Scientist: The target is carbon monoxide dehydrogenase from Alphaproteobacteria, possibly just one domain of it, and the binder is a 70-residue minibinder.

Target sequence: MELSDEIEIPGKRDDVFAKLIDPEILKECIPGCEELSLTAENEYSAKVLLKIGPIKARFSGSVTLDTTNAPESLTLSGAGEGGIAGFAKGGAEVELIDEGEITTLKYQAKAETGGKIAQLGSRLITSTARKLAKAFFQSFETIMTGNKEA

Starting binder: QPFLSPEEREARAKKAFEAWFKANGLEFTEKVQDKMRAFYKEQGVDPGSLAEFLEEDPDGLDFVREKFLQ

Modelled complex:
Amino acid sequence: MELSDEIEIPGKRDDVFAKLIDPEILKECIPGCEELSLTAENEYSAKVLLKIGPIKARFSGSVTLDTTNAPESLTLSGAGEGGIAGFAKGGAEVELIDEGEITTLKYQAKAETGGKIAQLGSRLITSTARKLAKAFFQSFETIMTGNKEA
Amino acid sequence: QPFLSPEEREARAKKAFEAWFKANGLEFTEKVQDKMRAFYKEQGVDPGSLAEFLEEDPDGLDFVREKFLQ
Repeated sequence: MELSDEIEIPGKRDDVFAKLIDPEILKECIPGCEELSLTAENEYSAKVLLKIGPIKARFSGSVTLDTTNAPESLTLSGAGEGGIAGFAKGGAEVELIDEGEITTLKYQAKAETGGKIAQLGSRLITSTARKLAKAFFQSFETIMTGNKEA
Repeated sequence: QPFLSPEEREARAKKAFEAWFKANGLEFTEKVQDKMRAFYKEQGVDPGSLAEFLEEDPDGLDFVREKFLQ
């Protein structure tokens, strides 16, 4: 599965980057996220309940970030296990373009899937991933707008 | 709610599939029915969960075309 998009996010690039790596913000924005915690610098442990077509499964796993090019870019990689439903592993590259009071976010993500979810087919898997990304950034945009309001 | 047997769950799902196919202008042939049954039996998915997915998610149309109409 491969997915890419470009999104305009309200906020300055430094603020957007800081929120993107904040575990409390991530837990709120990730659809179906039940647990998310830092286990080490730039390492997270997560549990996420996902519905993919007719399959509903709980995934447990980890994510590692590379923040060495902050605030210009961010790389993440991770893997999750959903038991009989299968697994997913992959990563994403995120670029933040400074537009002043707005930040343009470009991302490219790749993932491999196995088990029952892989048998659903790449089209449904990709569509589901796109919906999850859209939901994440809608929640994220709301947080960025709300944080500017007092 | 009464506990439904596997046969009753399949019968309810078949009715739901029939209605969904009609609503989308698709023919619910015996061949398609057999493919769908093979899918949810092989996947271990309750046929009602498949029906719910089709009814609630617009991706259901492309999924049916890809999986069952070829």

What does the site look like?

Colleague: The target offers a helical stretch from K116 to K131, beside a loop carrying G53 and P54. Its P54, L120 and L124 form a nonpolar patch, bordered by positively charged K51, K116, R123 and K131. The binder covers the patch with F39, V45, L50, F53 and F63, and meets the border with acidic and polar side chains. All structures and binding effects here are computed, not measured.

Scientist: Taking that binder as the baseline, is D57->V with D62->P expected to increase affinity?

Colleague: No; a large decrease is expected. In the baseline, the binder's loop residue D57 forms a salt bridge with target K131, and D62 in helix 4 with target R123. The mutant has no reliable docked position. Neither replacement is charged, and proline may also distort the helix.

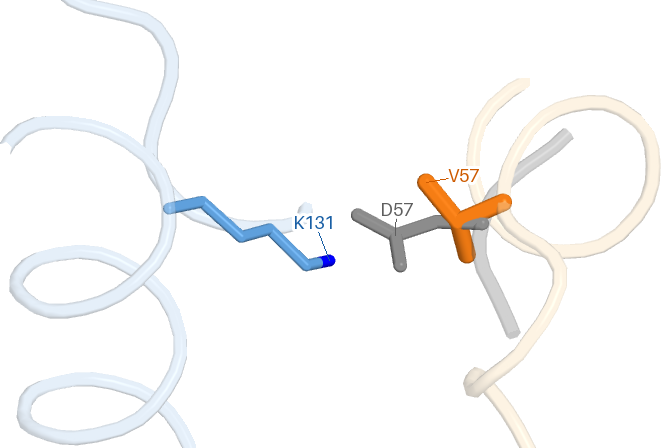
D57->V near target K131, overlaid on the baseline pose, with the old side chain gray, the new one orange and target residues blue. These views use one predicted model apiece and draw its polar contacts as dashes; only those that persist from model to model count as bonds in the text.

Scientist: What does L50->I with F53->N do to affinity?

Colleague: It sharply reduces predicted affinity. In binder helix 3, L50 rests on target P54, while F53 spans target G53, P54 and L124. No convincing complex emerges, plausibly because small, polar asparagine cannot cover that surface, though the edits aren't separated.

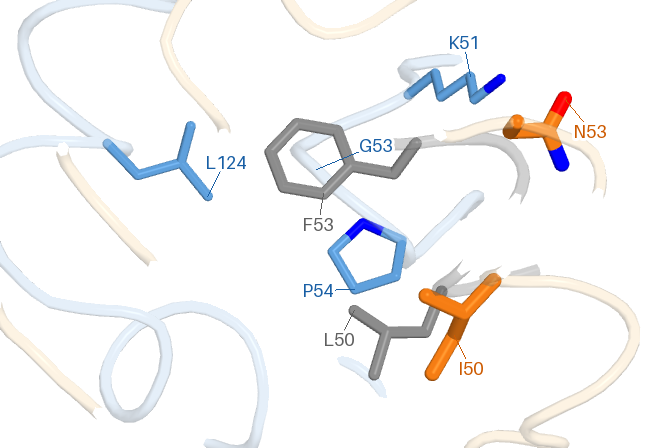
F53->N and L50->I overlaid on the baseline pose, near target G53, P54 and L124.

Scientist: How should the E52->K, D59->A mutant rank against the baseline?

Colleague: Below it in predicted binding. The binder's E52 only grazes target K51, and lysine there makes no lasting contact. D59, in helix 4, packs against target L124, hydrogen-bonds to S127 and pairs with K131, whereas alanine merely brushes L124 and S127. That loss is the likelier cause.

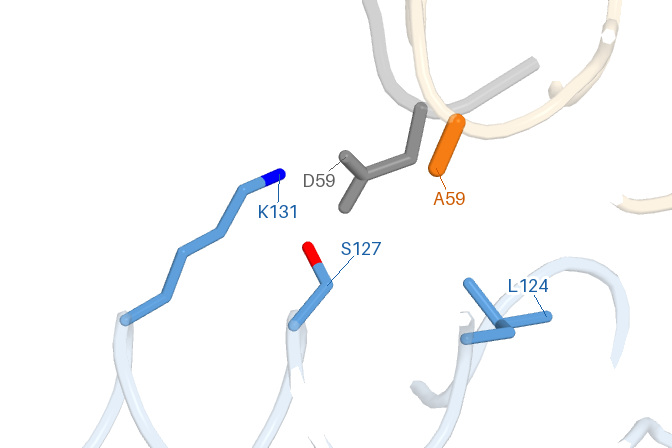
D59->A with target L124, S127 and K131.

Scientist: Might the L50->N, F53->I mutant bind more poorly?

Colleague: Yes, much poorer binding is expected, and its placement is uncertain. A polar group replaces the leucine against target P54, and isoleucine, though hydrophobic, lacks the broad ring that reaches target L124. Either could be responsible.

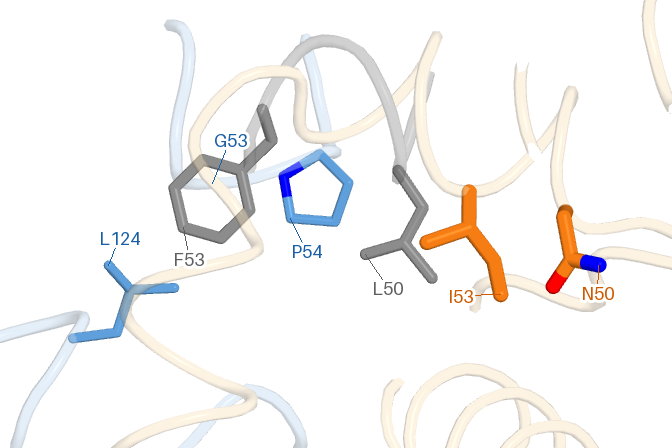
F53->I and L50->N overlaid on the baseline pose, near target G53, P54 and L124.

Scientist: Is D57->W with D62->W expected to increase affinity?

Colleague: No; a large decrease is expected, with no dependable pose. The salt bridges to target K131 and R123 are again given up, and large aromatic rings appear to be no substitute for negative charge.

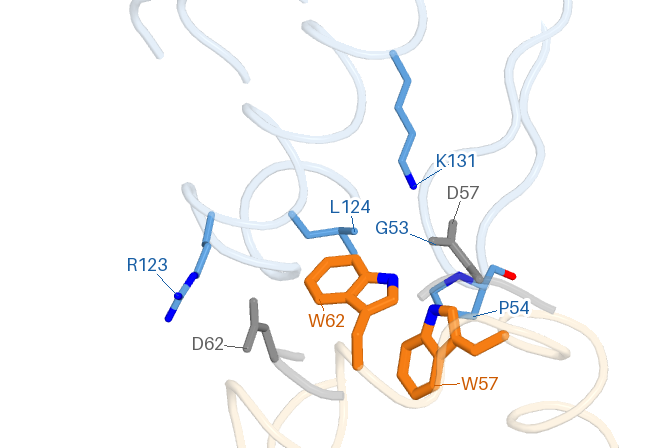
D62->W and D57->W overlaid on the baseline pose, near target R123, L124 and K131.

Scientist: What happens to affinity with Q43->E and E66->A?

Colleague: It falls steeply in the prediction. Q43, in binder helix 2, makes a backbone hydrogen bond to target K116 and also hydrogen-bonds to and packs against Q119. E66, in helix 4, only skims target R123. The mutant doesn't dock convincingly, so I can't apportion the loss.

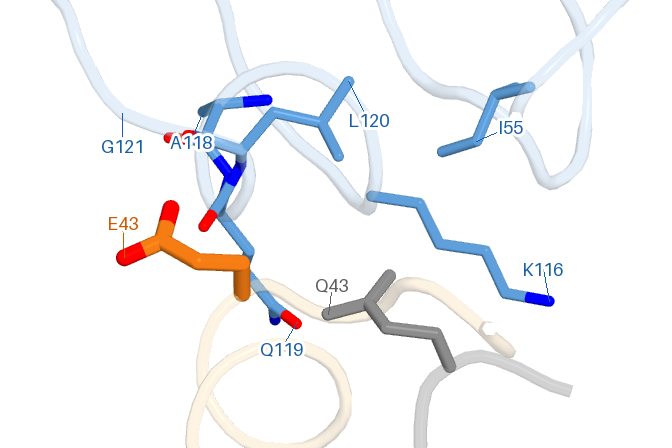
Q43->E overlaid on the baseline pose, near target K116, Q119 and L120.

Scientist: Where should the E66->D, K67->H mutant rank?

Colleague: Far below the baseline in predicted binding. The binder's K67, in helix 4, hydrogen-bonds to the backbone of target Q119 and lies against L120. Both replacements shorten the side chain, but without a trustworthy pose the contacts don't explain the drop.

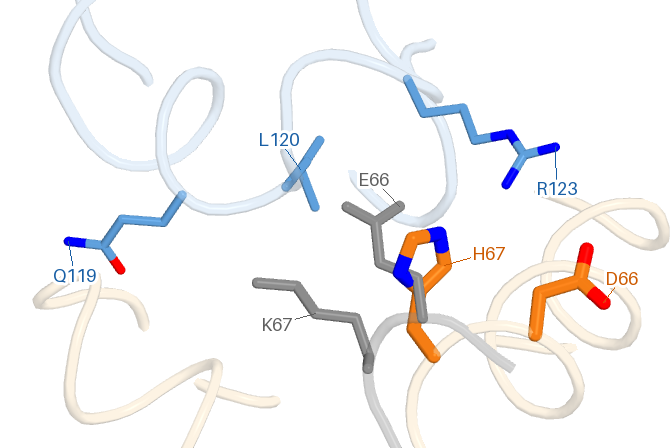
K67->H and E66->D overlaid on the baseline pose, near target Q119, L120 and R123.

Scientist: Might E66->K alone weaken binding?

Colleague: Yes, far poorer binding is expected, with no settled pose. Although the glutamate hardly touches target R123, lysine puts a positive charge near that arginine, so repulsion is a reasonable inference.

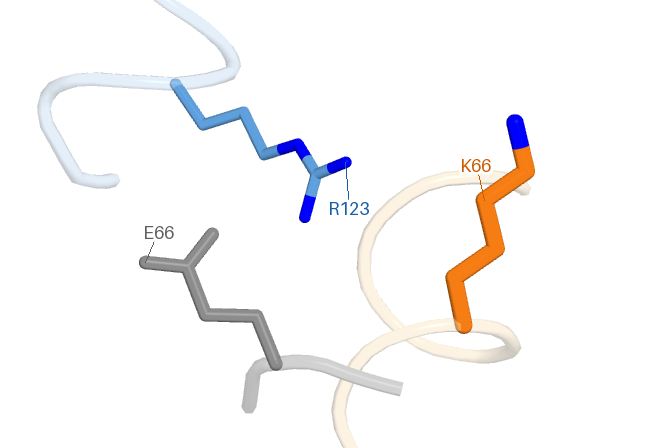
E66->K overlaid on the baseline pose, near target R123.

Scientist: Is D59->E with F63->M expected to increase affinity?

Colleague: No; a large decrease is expected, and the docking is unreliable. Glutamate keeps the charge but may overshoot target S127 and K131. In binder helix 4, flexible methionine replaces a rigid ring seated on target L120 and L124. Either change could spoil the fit.

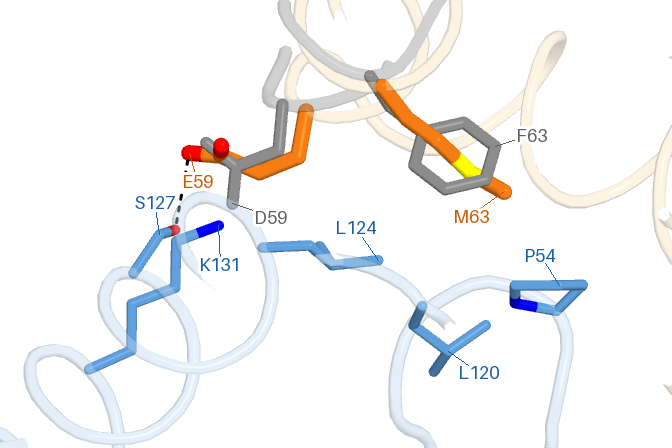
D59->E and F63->M with target L120, L124, S127 and K131.

Scientist: What does F53->Y with F63->L do?

Colleague: It greatly reduces predicted affinity. The tyrosine keeps target G53 and P54 but misses L124, while the leucine touches target P54 instead of L120 and L124. That suggests poorer coverage of the target's leucines.

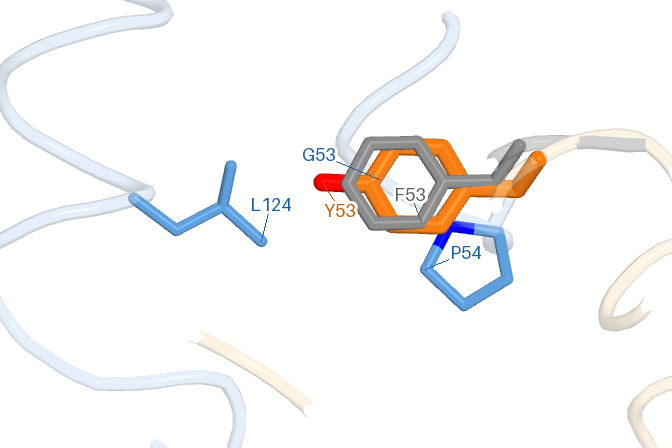
F53->Y with target G53, P54 and L124.

Scientist: How should the Q43->N, V45->W mutant rank?

Colleague: Below the baseline, as modelled. Asparagine keeps a hydrogen bond to target Q119 but loses the packing there and the bond to K116. Tryptophan, in the binder's loop, extends valine's contact with target P54 to I55, K116 and L120, and binder S49 also meets P54. The wider contact apparently doesn't compensate.

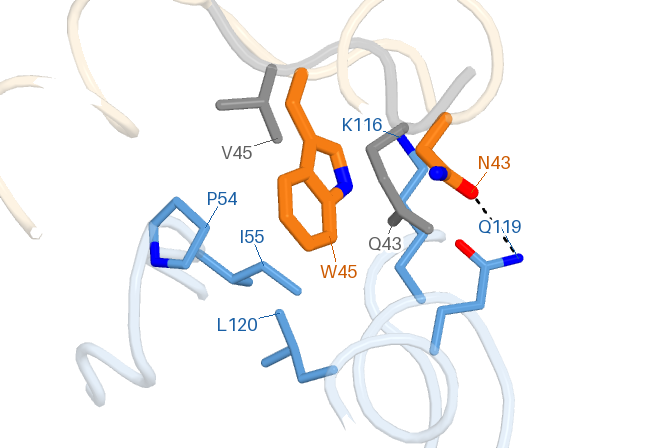
V45->W and Q43->N with target P54, I55, K116, Q119 and L120.

Scientist: Might the G44->S, E66->D mutant bind more poorly?

Colleague: No; it is predicted to bind better, and becomes the baseline. The binder's loop position 44 only grazes target K116 with either residue. Aspartate at 66, however, forms a salt bridge with target R123 that glutamate didn't. That is the likelier source of the gain, though the serine may contribute.

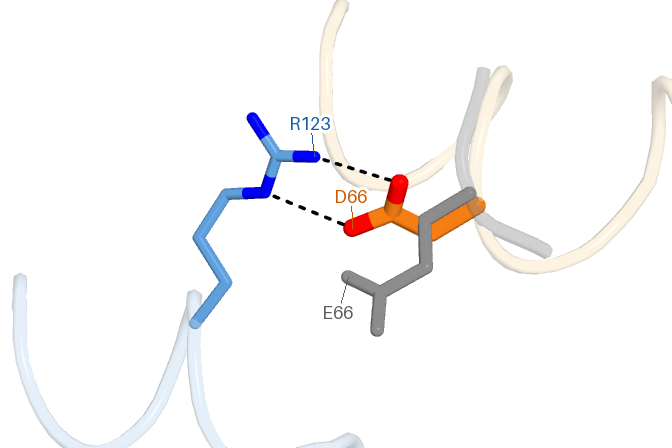
E66->D with target R123.

Scientist: Is R9->K expected to increase affinity?

Colleague: No; essentially no change is expected. Position 9 is in binder helix 1, where neither residue keeps any contact with the target. R9 stays.

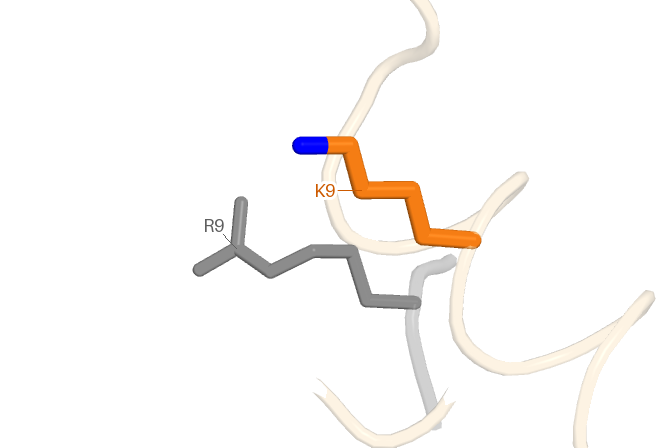
R9->K, with no target residue near enough to draw.

Scientist: What does P58->E do to affinity?

Colleague: It leaves predicted affinity about where it is. Unlike the proline, glutamate in binder helix 4 packs against target K131 and forms a salt bridge, and binder K67 picks up packing on target L120. Perhaps K131, already paired with the binder's D57 and D59, has little more to offer. The edit isn't kept.

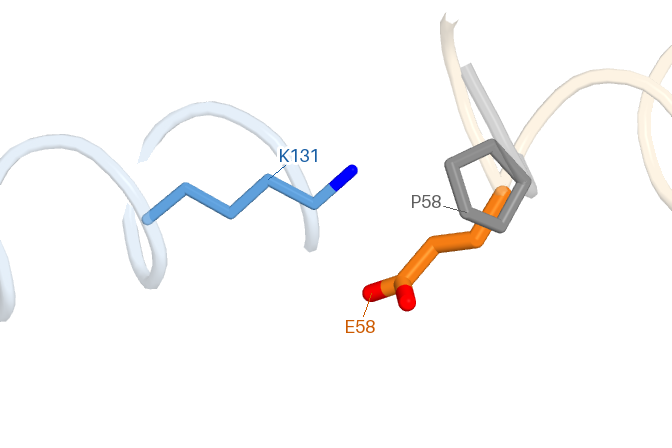
P58->E with target K131.

Scientist: How should the E42->R, K67->H mutant rank?

Colleague: Above the baseline in predicted binding, so both edits are carried forward. In binder helix 2, position 42 goes from grazing target Q119 to grazing K116 as well. Histidine trades lysine's hydrogen bond to the target's Q119 backbone for one to the L120 backbone, and packs on L120, which may help. D66 and H67 fare badly together in the starting binder, yet here they coexist, alongside R42 and S44. The contacts don't explain that difference.

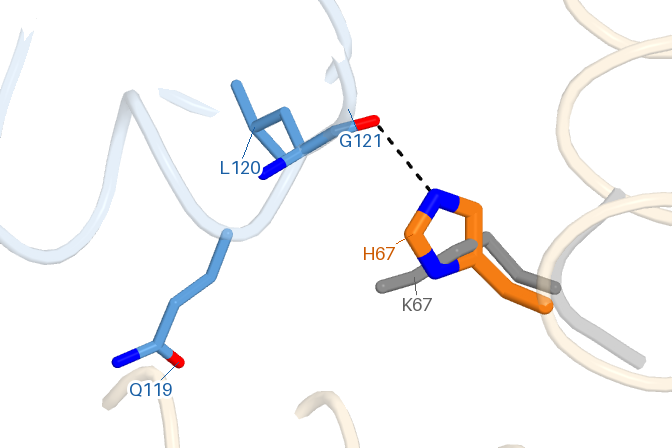
K67->H with target Q119, L120 and G121.

Scientist: Might F53->Y on its own weaken binding?

Colleague: Yes, poorer binding is expected. Tyrosine again holds target G53 and P54 but loses L124, and binder D59 also slips off L124. Binder S44 gains a hydrogen bond to target K116 and binder F63 reaches target P54, without offsetting this. The added hydroxyl probably suits this nonpolar spot poorly.

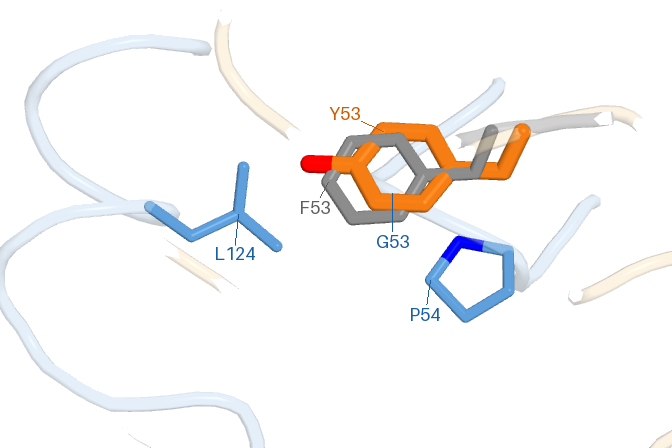
F53->Y with target G53, P54 and L124.

Scientist: Is Q43->D with S49->W expected to increase affinity?

Colleague: No; a large decrease is expected. Aspartate keeps the backbone bond and packing with target K116 but loses the hydrogen bond to Q119, perhaps being too short. Tryptophan in binder helix 3 adds bulk yet only brushes target P54 and K56, little more than serine does.

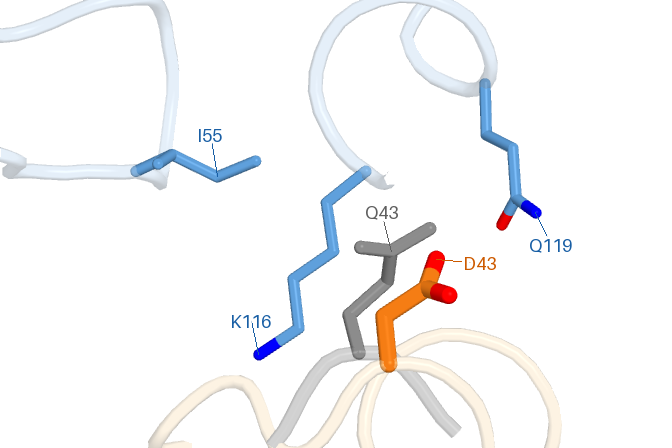
Q43->D with target I55, K116 and Q119.

Scientist: What does Q43->M do to affinity?

Colleague: It raises predicted affinity, and this mutant becomes the baseline. Methionine gives up the hydrogen bond to target Q119 but keeps the K116 contacts and packs against Q119 and L120. Meanwhile, binder R42 hydrogen-bonds to target Q119, and binder S44 to K116. A long, nonpolar side chain seems to fit here, with its neighbors supplying the polar contacts.

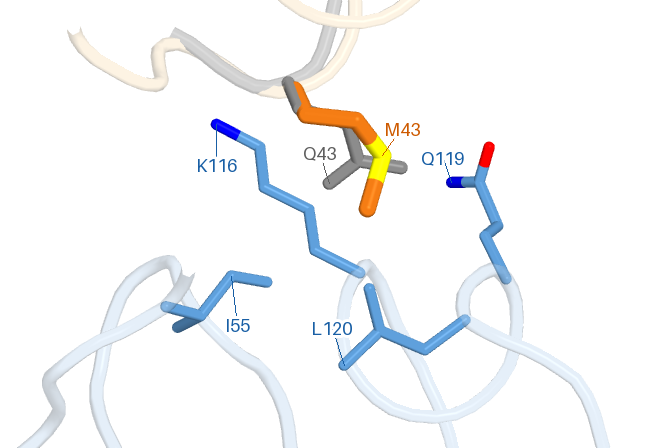
Q43->M with target I55, K116, Q119 and L120.

Scientist: How should the F53->L, D62->E mutant rank?

Colleague: Far below the baseline in predicted binding. Leucine keeps only target G53, losing P54 and L124, while glutamate preserves the packing and salt bridge with target R123. Binder S49 gains contact with target P54, but binder E56 loses its salt bridge to target K51. The missing ring is the stronger suspect.

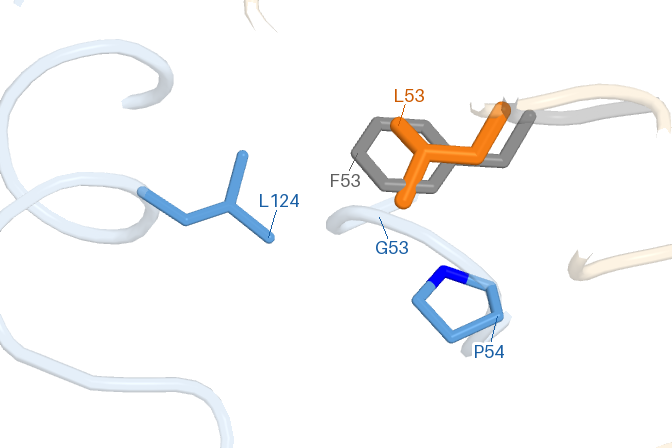
F53->L with target G53, P54 and L124.

Scientist: Which design comes out best overall?

Colleague: The one carrying E42->R, Q43->M, G44->S, E66->D and K67->H. It is predicted to bind far better than the starting binder, with a confidently modelled interface.

Final binder: QPFLSPEEREARAKKAFEAWFKANGLEFTEKVQDKMRAFYKRMSVDPGSLAEFLEEDPDGLDFVRDHFLQ

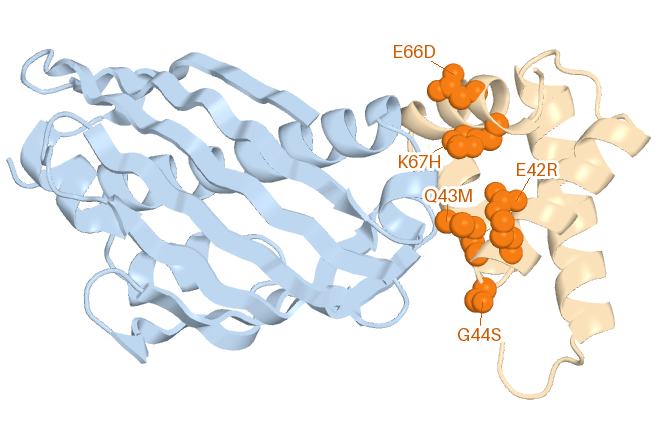
The final complex, with the target pale blue, the binder pale orange and side chains that differ from the start as orange spheres.

Scientist: So what does this target want from a binder?

Colleague: The predictions favor a close hydrophobic fit over its P54, L120 and L124, supplied by the binder's F53 and F63 with support from F39, V45 and L50. Phenylalanine at 53 is preferred to every alternative tried, though only tyrosine is tested alone.

Around that patch, they favor acidic binder residues facing the target's positive charges: E56 toward K51, D57 and D59 toward K131, and D62 and D66 toward R123. Near the target's K116, Q119 and L120, they favor methionine at binder position 43, with R42, S44 and H67 providing hydrogen bonds.

They disfavor lysine at binder position 66, and mutants that strip the acidic side chains, replace the central phenylalanines or put short or acidic residues at 43. Most of that evidence comes from paired edits, so individual blame is uncertain. Extra contact alone, whether from a bulky tryptophan or another acid beside target K131, brings no predicted gain in these mutants.